Target, a DUF2703 domain-containing protein from the Bacteroidota/Chlorobiota group: MVRVEVQYFRGCPNSDEMIRQVKEAIKDLDGVEYNEVLIETEELARKYGFRGSPTLLINGKDFEGMPIPPLASLSCRVYIKGLPTIEQIREKISSILENK

Starting nanobody: EVQLVESGGGLVRAGGSLRLSCAASLRTSSSIIVAMGWFRQDPGKEREFVAAIGWSGGSTSYPDSVKGRFTISKDNARNAVYLQMNNLKPEDTAVYYCAVFVLRPGVILAHQYWGQGTQVTVSS

Predicted starting complex, target first:
């Protein structure tokens, strides 16, 4: 079972797009547990170690390897090379599912 | 640094309208506005998201509690954002804070800054 989580704040750009891409990437995969976590307060941002909106976690690890920030806060995350693509997300999850 | 100047709050009867305005000033030209928006806060509670607009593309976002009643708009030339609040209800009573998410050079997280707030009171 691979845990896939999107942490997001509705006020930041790209949050809806990442959710859509993740859902498309996993729609035909078995063994995936999907969660969305809405982060709209500084208290929740601290609780989750928020890396800015949107953040994709797979088995608790950031898709791009970003560590938990020293002072988590409500923030928008900039993806310099663009959001992860559907194919990149699907390939990562499929690799985990096959690697026992 | 970031400075925010808010205006437009006040007292209004239920069903009425108010328009909030906010202008942001950035101290350095190398910092970039990513989004602007509005939060509100009742005493003793955390700030609640109300509306946001992406700065380059203009996409808007609202929670269900205000969708269809509130409209956010922007003026990029003035670094200003506006909140048109229609069909106001007593539960909309709060201090409304303008917020800006600013990206500084060399980082990938645009952190939020907000102003002093403006009181909106909706009487029944």
């Amino acid at each position: 079972m691979v845990r896939v989580e999107v942490q997001y704040f509705r006020g930041c750009p790209n949050s809806d797009e990442m959710i859509r891409q993740v859902k498309e990437a996993i729609k035909d995969l078995d063994g995936v547990e999907y969660n969305e976590v809405l982060i709209e307060t500084e208290e929740l941002a601290r609780k989750y170690g928020f890396r800015g909106s949107p953040t994709l976690l797979i088995n608790g690890k950031d898709f791009e390897g970003m560590p938990i920030p020293p002072l988590a806060s409500l923030s928008c995350r900039v993806y310099i090379k663009g959001l992860p693509t559907i194919e990149q997300i699907r390939e990562k999850i499929s690799s985990i599912l096959e690697n026992k | 640094e970031v400075q925010l100047v808010e205006s437009g709050g006040g007292l209004v009867r239920a069903g009425g309208s108010l328009r909030l305005s906010c202008a942001a000033s950035l101290r350095t030209s190398s910092s970039i506005i990513v989004a602007m928006g509005w939060f509100r806060q009742d005493p003793g509670k955390e700030r609640e998201f109300v509306a946001a607009i992406g700065w380059s593309g203009g996409s808007t976002s609202y929670p269900d509690s205000v969708k269809g009643r509130f409209t956010i708009s922007k003026d990029n030339a003035r670094n200003a954002v506006y909140l048109q609040m229609n069909n106001l209800k007593p539960e909309d009573t709060a201090v409304y804070y303008c917020a800006v998410f600013v990206l500084r050079p060399g980082v990938i997280l645009a952190h939020q800054y907000w102003g002093q707030g403006t009181q909106v009171t909706v009487s029944s």

Residues are numbered sequentially along each chain, without an antibody numbering scheme. The site on the target consisted largely of loops, including Phe9 to Pro13 and Ser73 to Ser75, together with a short strand from Cys76 to Val78 and the helical residues Glu42 and Glu43. The nanobody's CDR3 lay along the strand, while CDR1, CDR2 and part of the framework faced the loop beginning at Phe9.

All structures and outcomes here were computed, and the judgments about binding rest on predicted interface quality without any experimental test. Each variant was made from, and compared with, the best design up to that point, called the working design.

## Variant 1: Leu109Ala

Leu109Ala, in CDR3, gave a large predicted loss. The leucine had rested against the target's Arg51, Met66 and Arg77, and with alanine the complex could not be modelled reliably. Methionine and the aliphatic stems of arginines can form a nonpolar surface, which a lone methyl group was probably too short to cover.

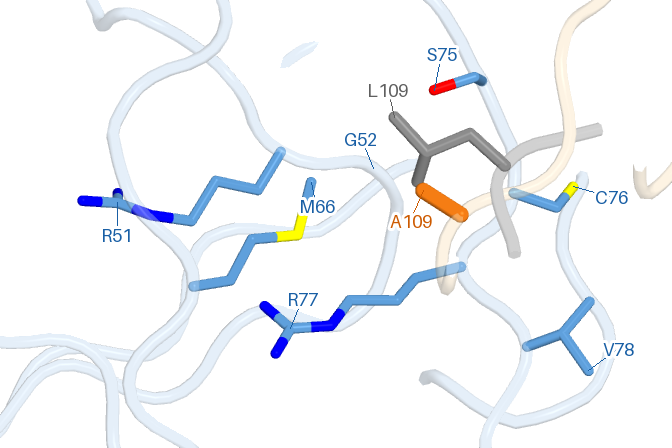
Leu109Ala is shown near the target's Arg51, Met66 and Arg77, with the old side chain in gray, the new one in orange and target residues in blue. Here and below, any dashes link polar atoms that lie close in one sampled model; the description keeps to bonds found in a majority of the models.

## Variant 2: Phe101Leu

Replacing Phe101 of CDR3 with leucine was predicted to destabilize the complex severely. The ring had lain against the target's Phe9, Ser75 and Cys76, whereas the variant had no dependable placement on the target. Leucine is also hydrophobic, so nonpolar character alone did not appear sufficient here.

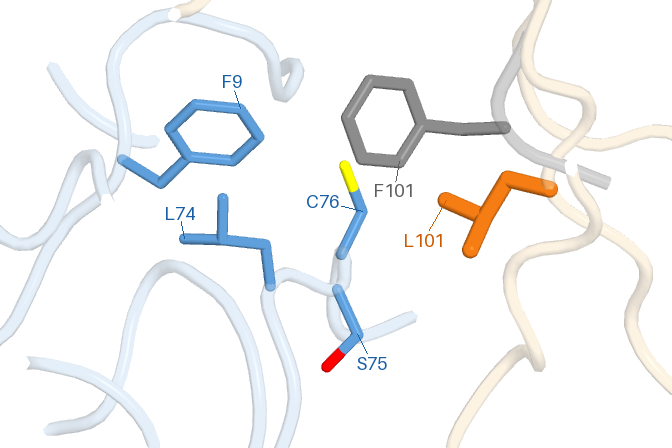
Phe101Leu is shown with the target's Phe9, Leu74, Ser75 and Cys76.

## Variant 3: Leu109Val

Leu109Val was predicted to be harmless, though it offered no gain. Valine only grazed the target's Arg51, Met66, Ser75 and Cys76, in place of leucine's fuller packing. Set beside the alanine result, this suggested that a branched aliphatic group could supply enough nonpolar bulk even with light contact. The working design kept leucine.

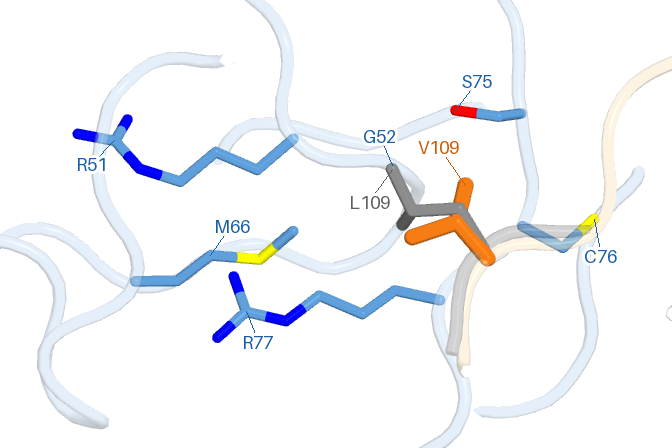
Leu109Val is shown with the target's Arg51, Met66, Ser75, Cys76 and Arg77.

## Variant 4: Leu109Ser

The Leu109Ser variant ranked far worse. Leucine's packing against the target's Arg51, Met66 and Arg77 gave way to an uncertain binding arrangement. Serine is both small and polar, but since alanine had also fared badly, the missing bulk may have been explanation enough.

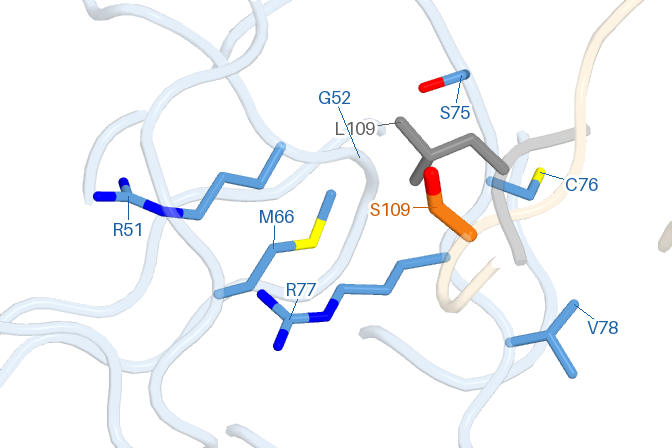
Leu109Ser is shown among target residues including Arg51, Met66 and Arg77.

## Variant 5: Ala110Pro

Ala110Pro, also in CDR3, was predicted to be very harmful. Alanine had formed a main-chain hydrogen bond with the target's Cys76, and no reliable complex emerged with proline. Proline lacks an amide hydrogen and restricts the backbone's angles, and either property could have disrupted pairing with the target strand.

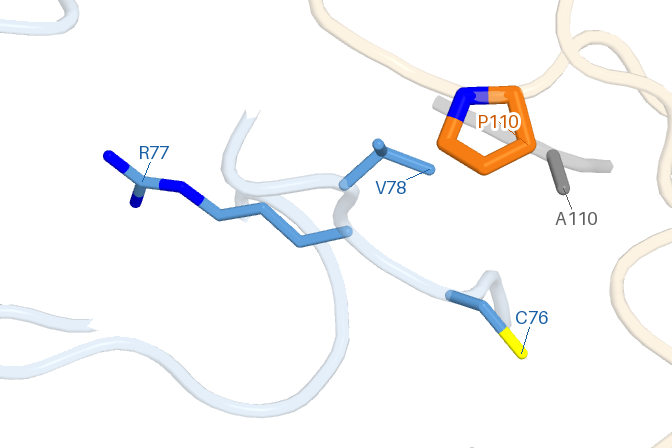
Ala110Pro is shown beside the target's Cys76, Arg77 and Val78.

## Variant 6: Leu109Tyr

A large predicted loss followed from Leu109Tyr. Where leucine had fitted against the target's Arg51, Met66 and Arg77, tyrosine left the nanobody's position unresolved. Its long, rigid ring may have been too large or the wrong shape, which would mean that this spot had an upper size limit as well as a lower one.

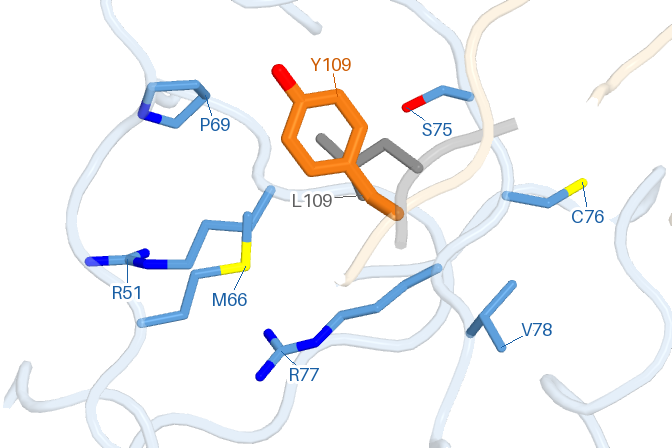
Leu109Tyr is shown with the target's Arg51, Met66, Pro69 and Arg77.

## Variant 7: Ile108Phe

Ile108Phe, in CDR3, ranked worse than the working design. Both residues made a backbone hydrogen bond with the target's Val78 and leaned on its Ile80, so the contacts did not account for the loss. One possibility was that isoleucine, which branches at the beta carbon, better supported the extended backbone used in strand pairing.

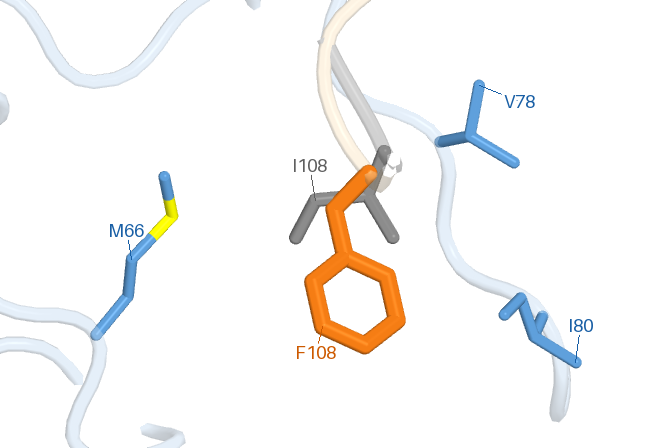
Ile108Phe is shown with the target's Met66, Val78 and Ile80.

## Variant 8: Phe101Val

Phe101Val was predicted to destabilize the complex greatly. The ring's contacts with the target's Phe9, Ser75 and Cys76 were removed, and no trustworthy model of the bound state remained. As with leucine, a branched aliphatic side chain seemed a poor match for the space the flat ring had occupied.

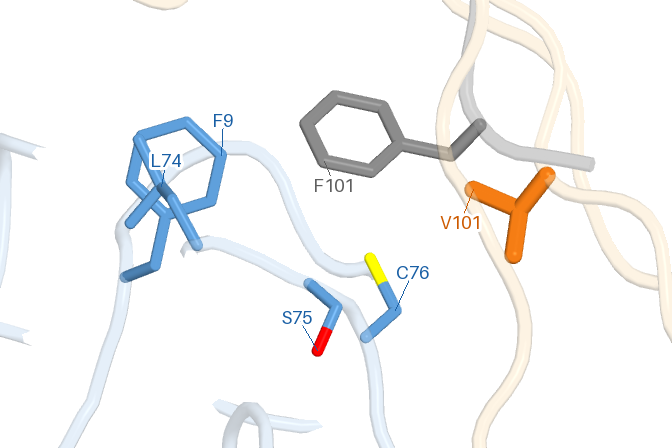
Phe101Val is shown with the target's Phe9, Leu74, Ser75 and Cys76.

## Variant 9: Ala35Ser

Ala35Ser, in CDR1, produced a predicted gain. Alanine had only brushed the target's Gly11 and Pro13, whereas serine made a hydrogen bond to the backbone of Gly11. Glycine leaves its main chain accessible, and a hydroxyl can reach such a partner with little added volume. The new bond was the likely source of the gain, and Ser35 entered the working design.

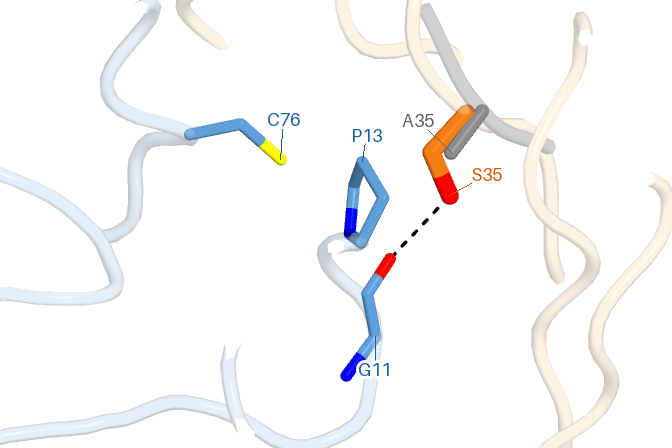
Ala35Ser is shown with the target's Gly11, Pro13 and Cys76.

## Variant 10: Ala110Ser

Ala110Ser left the ranking essentially unchanged. Serine preserved the main-chain bond with the target's Cys76, added another hydrogen bond to that residue's backbone and packed against it. The binder's Gln112 also gained a bond to the backbone of target Leu74. However, the binder's Phe101 lost contact with target Ser75, and its His111 lost a hydrogen bond to target Ser73. These changes may have cancelled out, and alanine was retained.

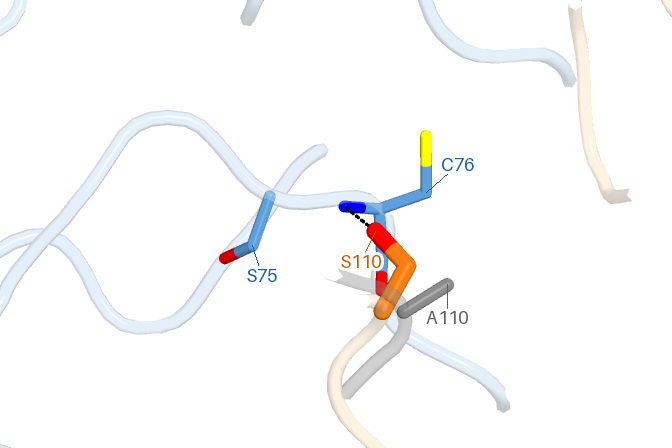
Ala110Ser is shown beside the target's Ser75 and Cys76.

## Variant 11: Leu103Asn

Leu103Asn, in CDR3, was predicted to be harmful. Asparagine still lay against the target's Val78, but a polar amide is a poor partner for a hydrocarbon side chain. Packing was also lost between binder Phe39 and target Leu74, and between binder Ile108 and target Ile80, suggesting that the substitution had shifted the wider interface.

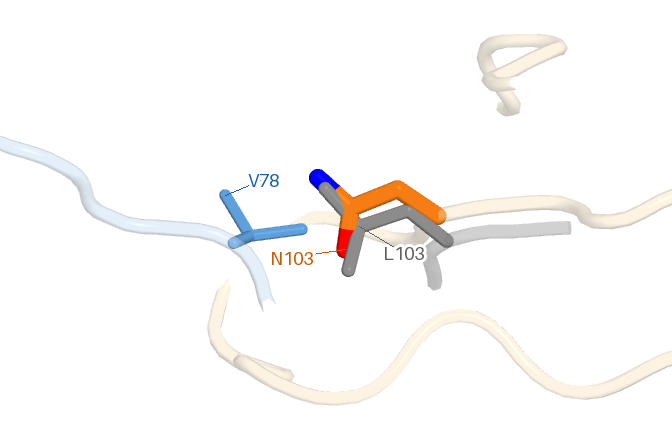
Leu103Asn is shown with the target's Val78.

## Variant 12: Phe101Ser

Phe101Ser was predicted to be neutral and was not carried forward. Serine kept contact with the target's Cys76 but not with Phe9 or Ser75, and the binder's Gln112 now packed against target Phe9. Meanwhile, binder Phe39 parted from target Leu74, and binder Glu46 lost its packing and hydrogen bond with target Glu43.

The ring was therefore dispensable in this setting, although leucine and valine had both ranked far worse. A small side chain may have allowed a rearrangement that the branched ones obstructed. The working design had also acquired Ser35 since those variants, so the comparison was imperfect.

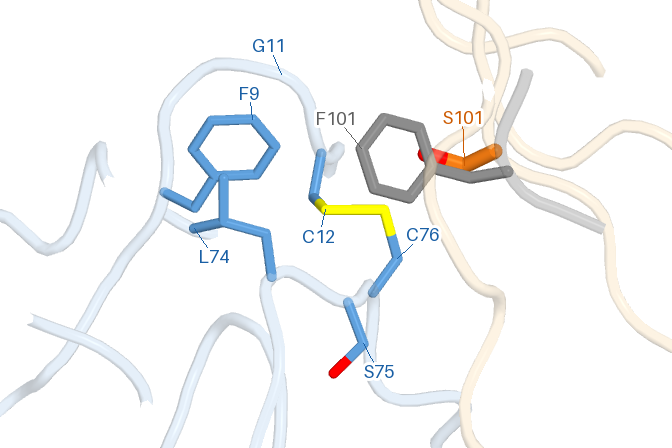
Phe101Ser is shown among target residues including Phe9, Ser75 and Cys76.

## Variant 13: Leu109Gly

With Leu109Gly, the design ranked far worse. In the working design, leucine sat against the target's Met66 and Arg77, and without it no convincing complex was predicted. Glycine removes the side chain and loosens the backbone, and the result agreed with the apparent need for moderate aliphatic bulk here.

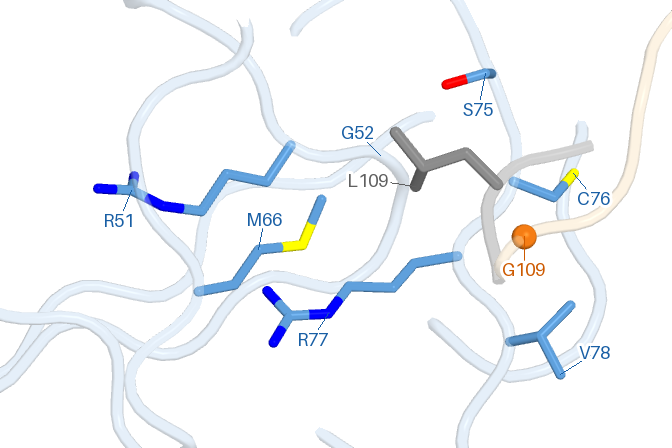
Leu109Gly is shown among target residues including Arg51, Met66 and Arg77.

## Variant 14: Leu103Met

Leu103Met brought a predicted loss. Methionine maintained contact with the target's Val78, but binder Phe39 no longer packed on target Leu74, and binder Glu46 lost its hydrogen bond and packing with target Glu43. Since both a polar replacement and a flexible nonpolar one had ranked worse, leucine's combination of branched shape and hydrophobicity probably helped to seat the nanobody.

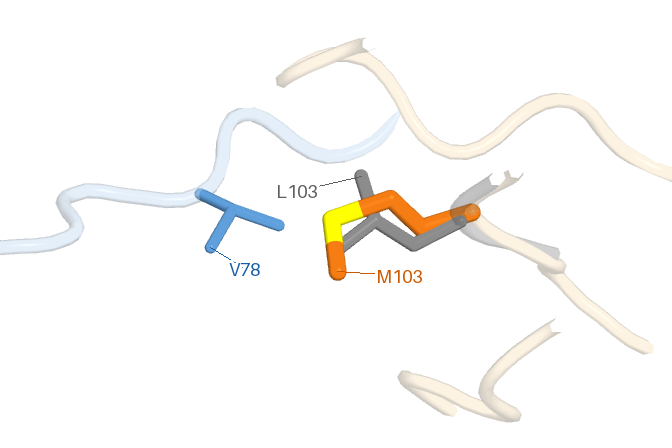
Leu103Met is shown with the target's Val78.

## Variant 15: Gln112Leu

Gln112Leu, in CDR3, was predicted to stabilize the complex. Glutamine had formed a hydrogen bond with the target's Glu42 and packed against its Leu74, and leucine kept only the packing. A hydrogen bond near solvent often contributes little, because water can satisfy both partners. A better nonpolar match to Leu74 plausibly outweighed the lost bond, and Leu112 joined Ser35 in the working design.

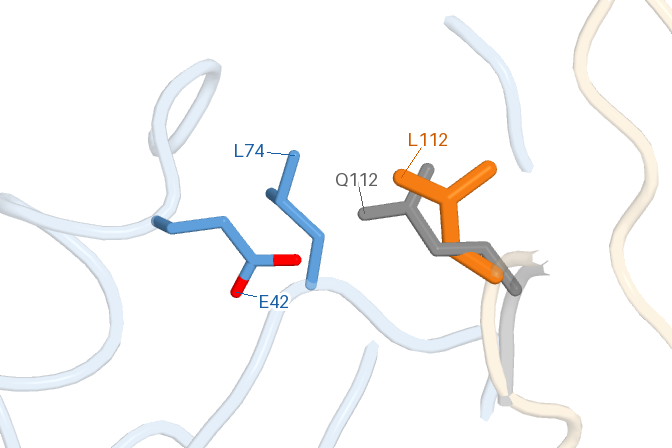
Gln112Leu is shown with the target's Glu42 and Leu74.

## Variant 16: Ile108Val

Ile108Val was predicted to be harmless. Valine retained both the backbone hydrogen bond with the target's Val78 and the packing against Ile80. Its tolerance, in contrast to phenylalanine, supported the idea that a compact, beta-branched residue suited this position. With no gain, isoleucine stayed.

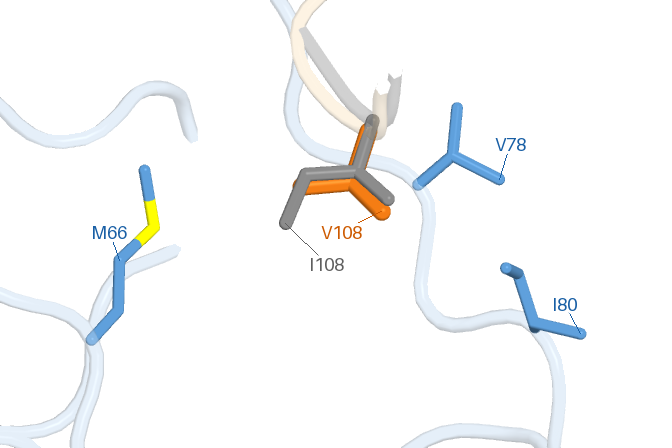
Ile108Val is shown with the target's Met66, Val78 and Ile80.

## Variant 17: Ser61Asn

Ser61Asn, in CDR2, ranked about level with the working design and was not adopted. Like serine, asparagine packed against the target's Arg10 and formed a hydrogen bond to its backbone. Either small polar side chain appeared able to do this job.

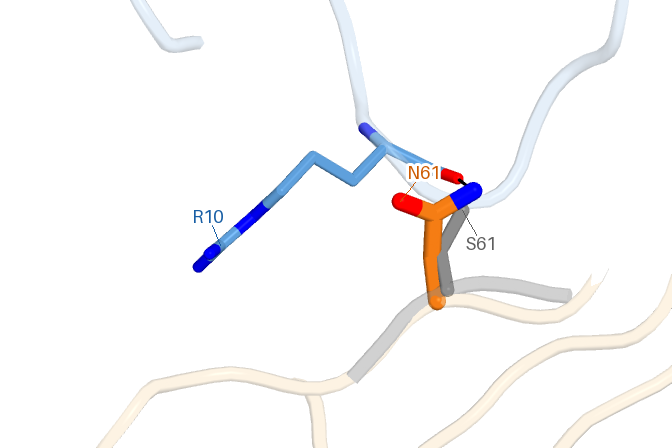
Ser61Asn is shown with the target's Arg10.

## Variant 18: His111Asn

His111Asn, in CDR3, made no appreciable difference to the prediction. Histidine's hydrogen bond with the target's Ser73 disappeared, and asparagine found no consistent partner on the target. The binder's Phe49 also lost its packing on target Arg10. The bond to Ser73 thus seemed to contribute little, and histidine remained in the working design.

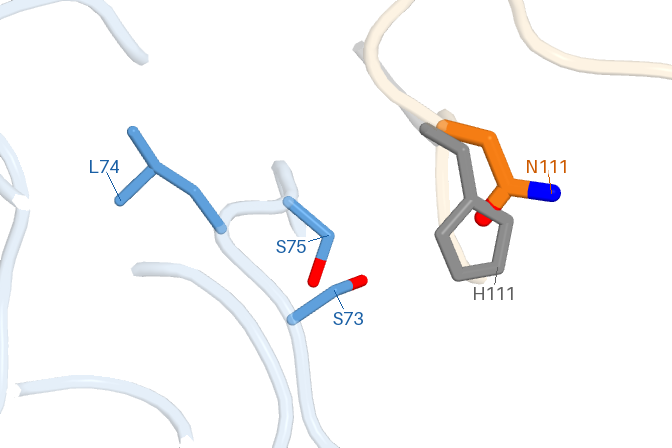
His111Asn is shown with the target's Ser73, Leu74 and Ser75.

## The final design

The best design overall was Ala35Ser/Gln112Leu. It ranked far better than the starting nanobody, and its interface was predicted with moderate confidence.

Final nanobody: EVQLVESGGGLVRAGGSLRLSCAASLRTSSSIIVSMGWFRQDPGKEREFVAAIGWSGGSTSYPDSVKGRFTISKDNARNAVYLQMNNLKPEDTAVYYCAVFVLRPGVILAHLYWGQGTQVTVSS

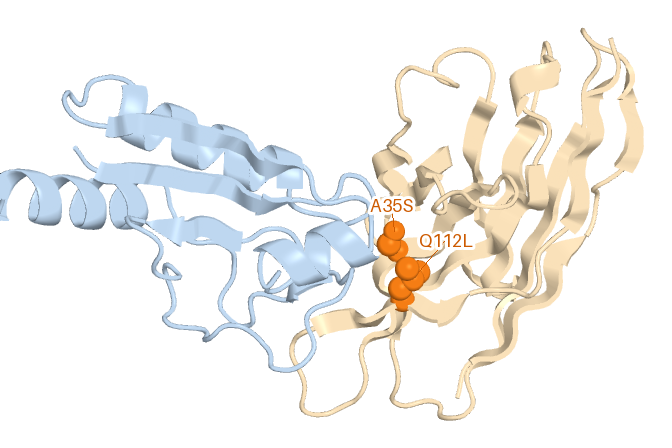
The whole final complex is shown with the target in pale blue, the binder in pale orange and the side chains that differ from the start as orange spheres.

## What the target favors

The predictions favored a CDR3 that paired with the target strand, through backbone bonds from binder position 108 to target Val78 and from position 110 to target Cys76. Isoleucine or valine suited 108 better than phenylalanine, while 110 accepted alanine or serine but not proline. Between them, position 109 called for leucine or valine near the target's Met66, and glycine, alanine, serine and tyrosine were all strongly disfavored.

Leucine was also preferred at binder position 103, against target Val78, over asparagine or methionine, and at 112, against target Leu74, over glutamine. At binder position 101, phenylalanine covered the target's Phe9 and Cys76; serine was tolerated, but leucine and valine were best avoided. The framework residues Phe39 and Phe49 also packed around target Phe9, although neither was varied.

Along that same target loop, the predictions favored small polar side chains that reached the backbone: serine at binder position 35 for Gly11, and serine or asparagine at 61 for Arg10. Hydrogen bonds to the target's Glu42 and Ser73, by contrast, could be given up without a predicted penalty.